Engineer: This site on peptidoglycan-associated lipoprotein mixes exposed hydrophobic side chains with polar loops and charges of both signs. How does a small binder cover the greasy parts while satisfying the polar ones?

The target is: MKFKVFGALGLALVLAACSNGNTNKGDSNGAGAVAQEAGPTPGSEADLVANVGDRIFYELNQSQLSEEARATLDKQVAWLAKYPQVSIQVAGNCDDRGTEEYNIALGQRRANAARDYLVAKGVSASRITTISYGKDRPTADGDDEQSWAQNRNAITSVR

The starting 64-residue minibinder is: SKEIERRANDLFFDFNDAAFKAYSDELRERGIPLDAAPLDAFVREMEPLYGRAMERVREAIAAQ

The predicted pose of the binder on its target:
Amino acid sequence: MKFKVFGALGLALVLAACSNGNTNKGDSNGAGAVAQEAGPTPGSEADLVANVGDRIFYELNQSQLSEEARATLDKQVAWLAKYPQVSIQVAGNCDDRGTEEYNIALGQRRANAARDYLVAKGVSASRITTISYGKDRPTADGDDEQSWAQNRNAITSVR
Amino acid sequence: SKEIERRANDLFFDFNDAAFKAYSDELRERGIPLDAAPLDAFVREMEPLYGRAMERVREAIAAQ
């Protein structure tokens, strides 16, 4: 299946590129805050993007969560439990077909579907806001199925 | 068959745009503002219609 790469691309490998591990040379214990390895700061948006997956994808004209989307959201749930002070925004987006009003509403339904799944899995609703950008914030600028599939999404960011 | 599905999607968007115009015109005639709730209701109704339409297209292709 040619579409399985867009949800998993580039996530796990960034962290594995750090230099030869964190060794506290000389056994100094004062480096707790500097003991973080090369890679994203734990609990940051960069950490979410690199190690968890910040976005899920939808079929045309749908707001239903696929199994692949639910798997990504399950990883987000675990990450949010690990960093309980983090609050997020889920932005729903559409490809550029249809009216602006239709796509604003469809994008909101996409964001809400992701939020409702996170809440059902135990994430406090107070930690999640939703927004729709409709078709106004495309990830890809093509007029083809490859670009449209990338633009039908819900993207989690740290607020 | 992927070409047929692509063309069916194009026709569905033409239908969707026309249905949305009719819906928004009806709300305007009744003095109902087209805000978040009516917009959500429209999209909620259109999602299963798309699903049924594409099922019919796929059935027609399979019956050839």

Analyst: It presents two helices to the site. All structures and binding outcomes here are computed, not measured. Each variant is made from the incumbent, the best design so far, and compared with it.

Engineer: Is the binder replacement Glu47Asp predicted to impair binding?

Analyst: Yes, severely. Glu47, on helix 2, hydrogen-bonds with the target's Gln62 and Ser63 and forms a salt bridge with its Arg109. Aspartate yields no reliable pose. It keeps the charge but is one carbon shorter, so reach probably matters.

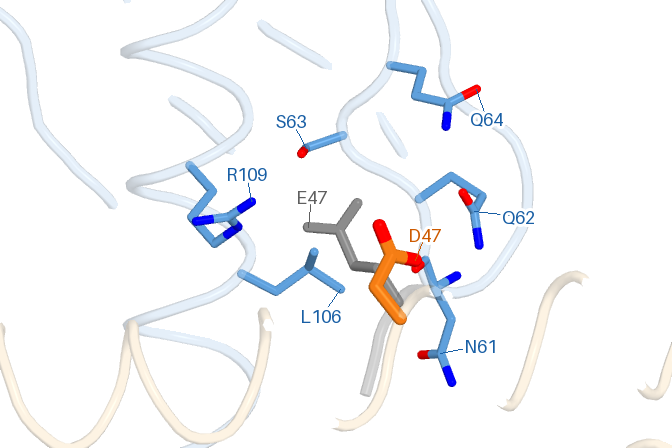
Glu47Asp overlaid on the earlier pose, with the old side chain gray, the new one orange, and target residues including Gln62, Ser63 and Arg109 blue. The close-ups each come from a single predicted structure, whose polar contacts are dashed; the text counts only contacts that most of the models share.

Engineer: Is Leu39Asp modelled as a stronger binder than the incumbent, or a weaker one?

Analyst: A much weaker one. Leu39, on helix 2, rests against the target's Glu101, and with aspartate the binder has no dependable placement. Losing nonpolar contact could be compounded by repulsion between the acids.

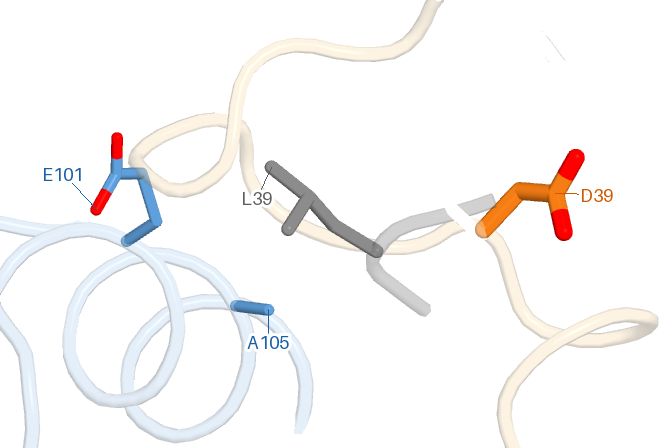
Leu39Asp overlaid on the earlier pose, beside target Glu101 and Ala105.

Engineer: Does the Glu47Thr variant hold the target more tightly?

Analyst: Seemingly not; its predicted grip loosens, and its pose is uncertain. Threonine can hydrogen-bond, but being short and neutral, it probably cannot link the target's Ser63 loop to Arg109 as glutamate does.

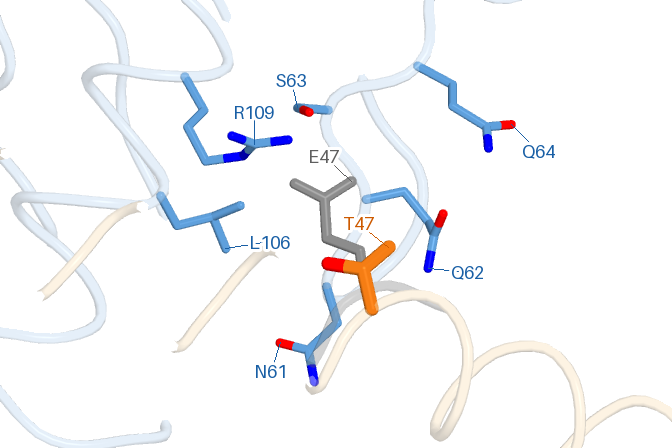
Glu47Thr overlaid on the earlier pose, near target Gln62, Ser63 and Arg109.

Engineer: Will the target be bound less tightly after Tyr50Arg?

Analyst: Yes, far less tightly in the prediction. Tyr50, on helix 2, lies against the target's Leu60 and Asn61. Arginine gives no trustworthy pose, perhaps because a flexible, charged chain covers that loop less well than a ring.

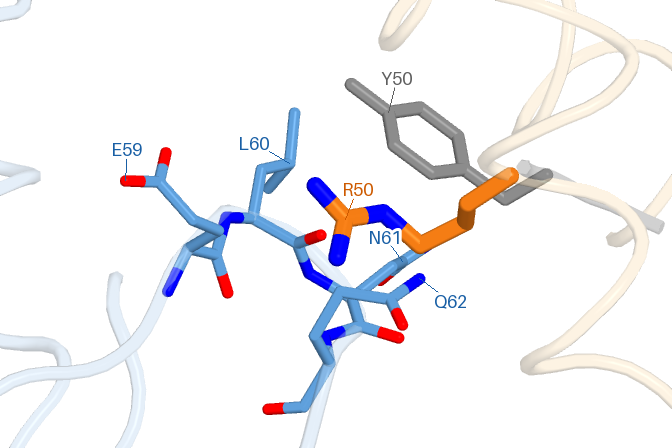
Tyr50Arg overlaid on the earlier pose, near target Leu60 and Asn61.

Engineer: Does Ser24Lys impair binding?

Analyst: No, it improves predicted binding, and this variant becomes the incumbent. Ser24, on helix 1, has no consistent target contact. The longer lysine reaches the target's Glu101 and forms a salt bridge, the likely source of the gain.

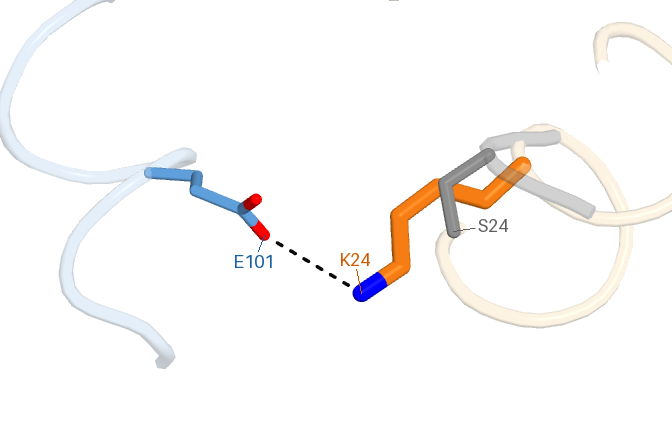
Ser24Lys with target Glu101.

Engineer: Which better describes Leu39His, stronger or weaker?

Analyst: Much weaker, as computed. Leucine's contact with the target's Glu101 gives way to an unresolved pose. Histidine is mostly neutral, so the trouble at this position seems to extend beyond charge to polarity or shape.

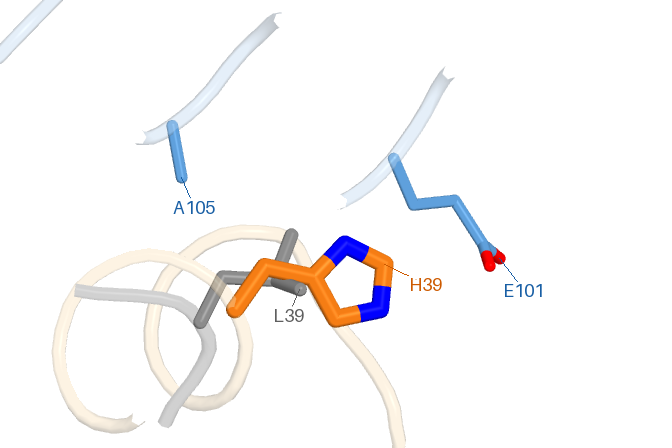
Leu39His overlaid on the earlier pose, beside target Glu101 and Ala105.

Engineer: Does Val43Arg tighten the binder's hold?

Analyst: Seemingly not; the modelled hold loosens sharply. Val43, on helix 2, nestles among the target's Tyr102, Ala105, Leu106 and Arg109. Arginine is probably too large and polar for that niche. The binder sits differently, with Arg43 forming a salt bridge to the target's Asp95, touching Asn61 and hydrogen-bonding to Arg97's backbone, close to that residue's positive charge.

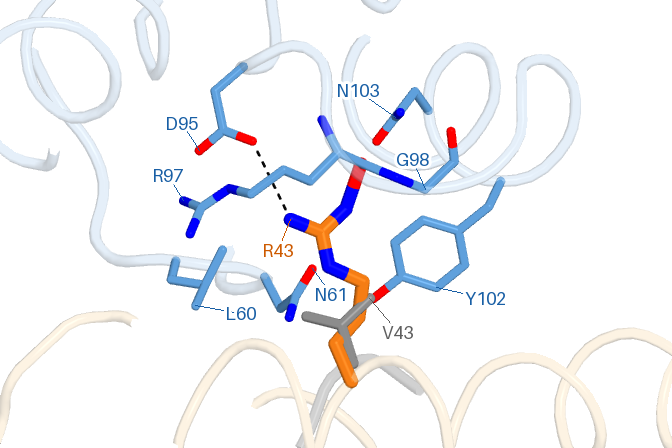
Val43Arg with the old binder overlaid on the new pose, near target Asn61, Asp95 and Arg97.

Engineer: Is the target expected to be bound less tightly after Phe13Tyr?

Analyst: Yes, less tightly. On helix 1, both rings touch the target's Leu60 and Arg97. Tyrosine also meets its Gly98, but the binder's Glu47 loses its packing against target Ser63. Accommodating the hydroxyl may shift the interface.

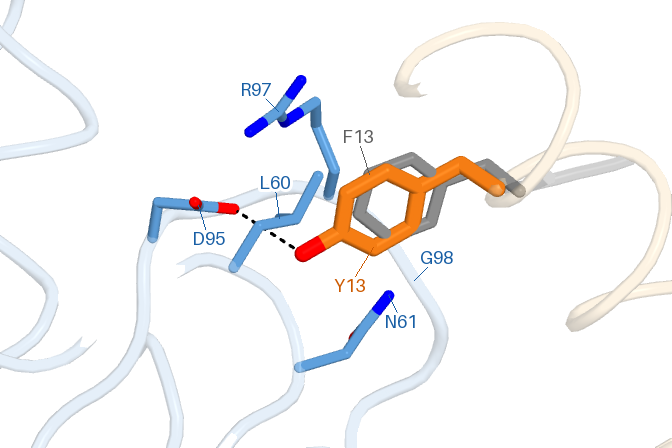
Phe13Tyr with target Leu60, Arg97 and Gly98.

Engineer: Does Ala53Phe harm binding?

Analyst: No, computed binding improves, and Phe53 joins Lys24 in the incumbent. Neither residue at this helix 2 position touches the target consistently, so the contacts don't explain the gain. Better packing within the binder is one possibility.

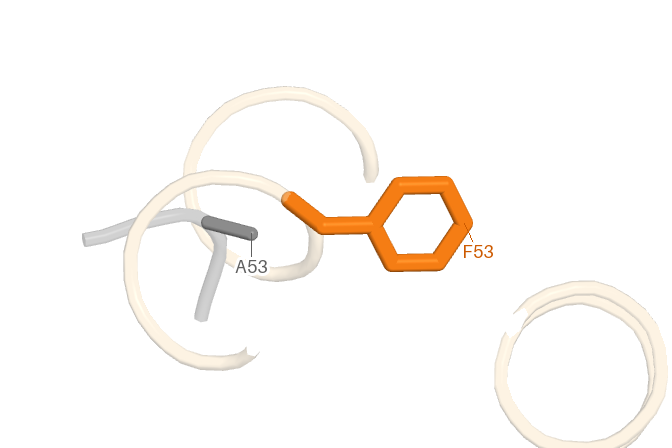
Ala53Phe, with no target residue near enough to draw.

Engineer: On this incumbent, does Glu47Asp make a stronger or a weaker binder?

Analyst: Again a far weaker one in the prediction, with no reliable pose. The retained replacements apparently cannot compensate for shortening the side chain that reaches the target's Gln62, Ser63 and Arg109.

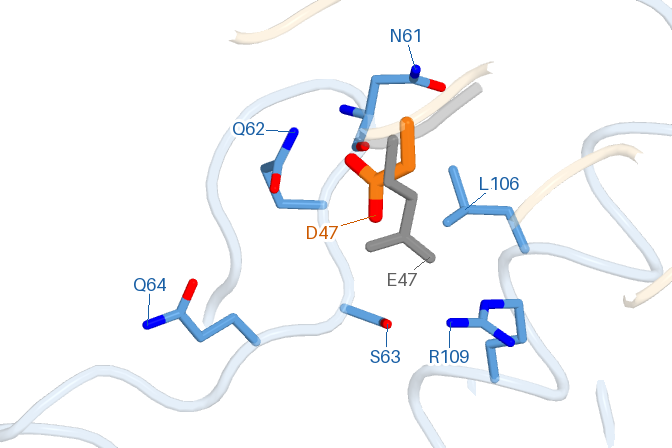
Glu47Asp overlaid on the incumbent's pose, near target Gln62, Ser63 and Arg109.

Engineer: Does the Phe12Tyr variant hold on more tightly?

Analyst: Seemingly not; its computed grip loosens. Either ring at this helix 1 position only grazes the target's Asn61, so the contacts leave the loss unexplained.

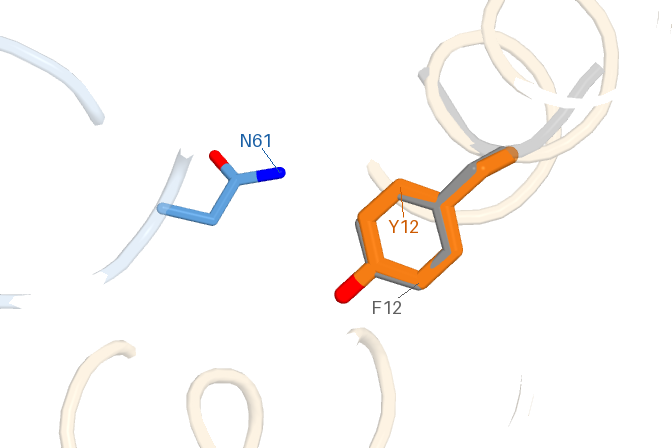
Phe12Tyr with target Asn61.

Engineer: Will Val43Ile leave the target less tightly bound?

Analyst: Yes, much less tightly, as modelled. Isoleucine keeps valine's contacts with the target's Tyr102, Ala105, Leu106 and Arg109, but the binder's Met46 loses touch with Tyr102. The niche may be too snug for even one extra carbon.

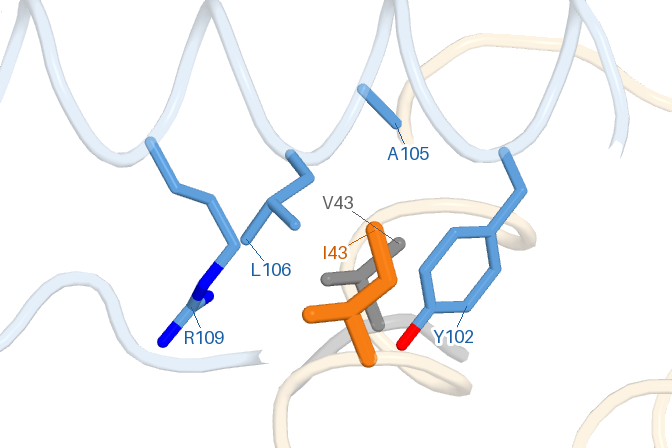
Val43Ile among target Tyr102, Ala105, Leu106 and Arg109.

Engineer: Is binding impaired by Leu34Arg?

Analyst: No, it is predicted to improve, and Arg34 is carried forward. In the binder's loop, leucine only brushes the target's Glu101, whereas arginine lies against it and forms a salt bridge. That acid seems able to use another positive partner alongside the binder's Lys24.

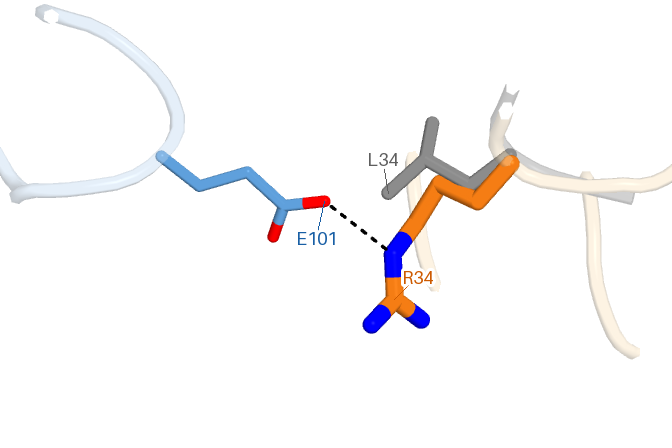
Leu34Arg with target Glu101.

Engineer: Is Leu39Lys stronger than the incumbent, or weaker?

Analyst: Far weaker, by prediction. Instead of pairing with the target's Glu101, which leucine touches, lysine ends up against target Leu60 in a different pose. Together with aspartate and histidine, this suggests that position 39 needs nonpolar packing, even beside an acid.

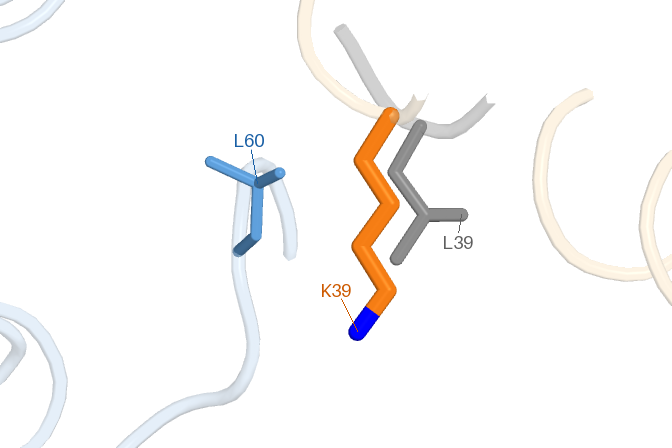
Leu39Lys with the old binder overlaid on the new pose, beside target Leu60.

Engineer: Does the Lys24Glu variant grip more firmly?

Analyst: Seemingly not; its modelled grip slackens greatly. The salt bridge to the target's Glu101 becomes a meeting of negative charges. The binder's Arg34 and Leu39 also stop packing against Glu101, and its Phe13 leaves target Asn61, suggesting that the repulsion unsettles the wider interface.

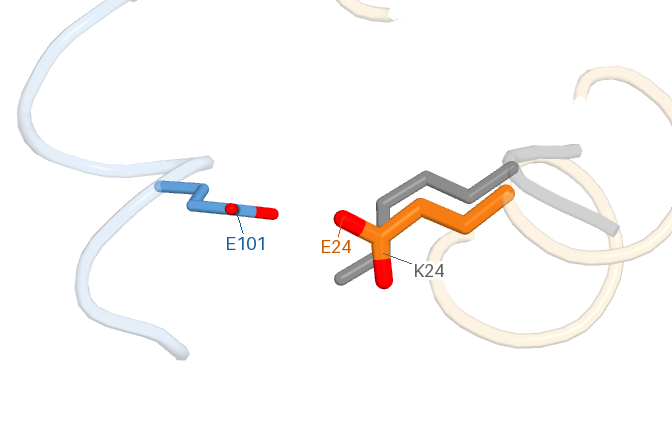
Lys24Glu with target Glu101.

Engineer: Will the target be held less tightly after Arg44Ile?

Analyst: Yes, far less tightly, as computed. Arg44, on helix 2, lies against the target's Arg109 despite their like charges. Isoleucine keeps that contact without the charge, while the binder's Asn9 loses contact with target Leu60. These changes don't readily explain so large a loss.

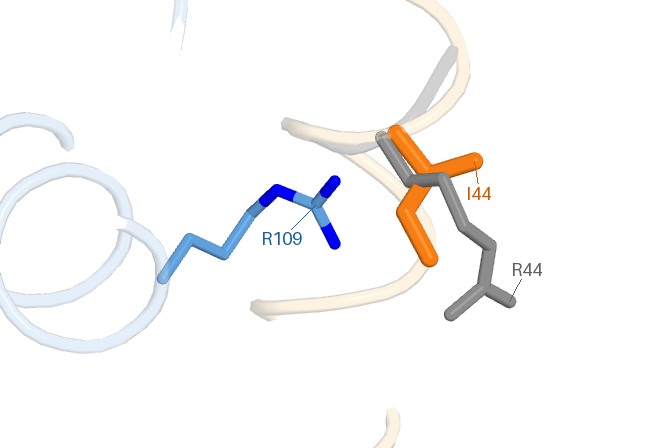
Arg44Ile with target Arg109.

Engineer: Does Glu47Trp impair binding?

Analyst: Yes, predicted binding suffers badly. Glutamate's links to the target's Gln62, Ser63 and Arg109 vanish, and the binder repositions, with tryptophan against target Arg97, Gly98 and Tyr102. Like aspartate and threonine, it probably lacks the needed combination of reach and charge.

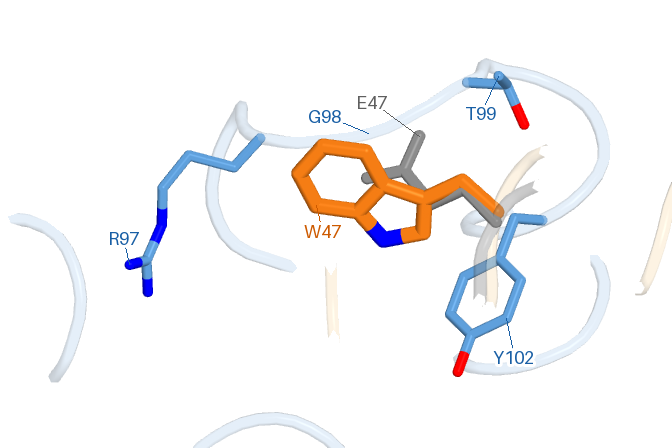
Glu47Trp with the old binder overlaid on the new pose, near target Arg97, Gly98 and Tyr102.

Engineer: Which is expected of Phe20Lys, stronger binding or weaker?

Analyst: Much weaker. Phe20, on helix 1, covers the target's Glu101 and Tyr102, and lysine leaves the binder without a convincing placement. Any attraction to Glu101 apparently cannot replace the ring's broad nonpolar surface.

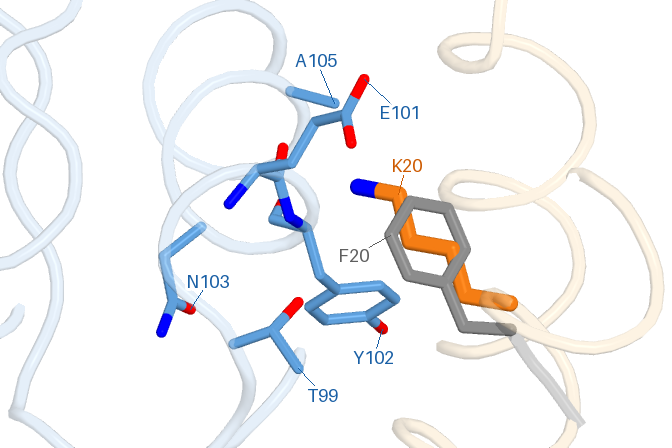
Phe20Lys overlaid on the earlier pose, near target Glu101 and Tyr102.

Engineer: Does the Val43Gln variant hold the target more tightly?

Analyst: Seemingly not; its predicted hold is far looser. The pose changes, and glutamine leaves valine's niche to touch the target's Asn61 and hydrogen-bond to its Arg97 backbone, while still meeting Tyr102. Arginine, isoleucine and glutamine are all larger than valine, which points to a size limit.

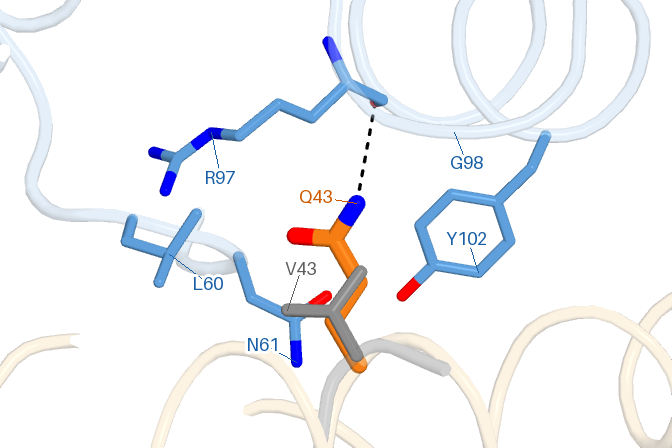
Val43Gln with the old binder overlaid on the new pose, near target Asn61, Arg97 and Tyr102.

Engineer: Which design ranks best overall?

Analyst: The one combining Ser24Lys, Leu34Arg and Ala53Phe. It is predicted to bind far better than the start, with a confidently modelled interface.

Its sequence is: SKEIERRANDLFFDFNDAAFKAYKDELRERGIPRDAAPLDAFVREMEPLYGRFMERVREAIAAQ

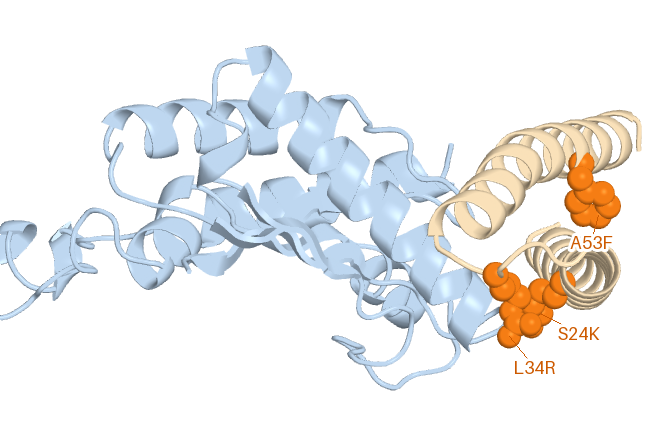
The final complex, with the target pale blue, the binder pale orange, and the Ser24Lys, Leu34Arg and Ala53Phe side chains as orange spheres.

Engineer: So what does this target want from a binder?

Analyst: The predictions favor closely fitted packing with well-placed charges. On the binder, that means a small valine at 43 for the niche beside the target's Tyr102, and glutamate at 47 to span target Gln62, Ser63 and Arg109. Binder Phe13 and Tyr50 supply rings for the target's Leu60 loop, while binder Phe20 and Leu39 supply nonpolar surface beside target Glu101. Positive side chains at binder positions 24 and 34 pair with that acid. The binder's Phe12, Arg44 and Phe53 are also preferred, for less clear reasons.

The predictions disfavor extra bulk at binder position 43, shorter or uncharged residues at 47, an acid at 24, arginine at 50, and added hydroxyls at 12 or 13. They also disfavor polar replacements at 20 and 39: positive charge near the target's Glu101 appears to help where it adds a contact, and to hurt where it displaces existing packing.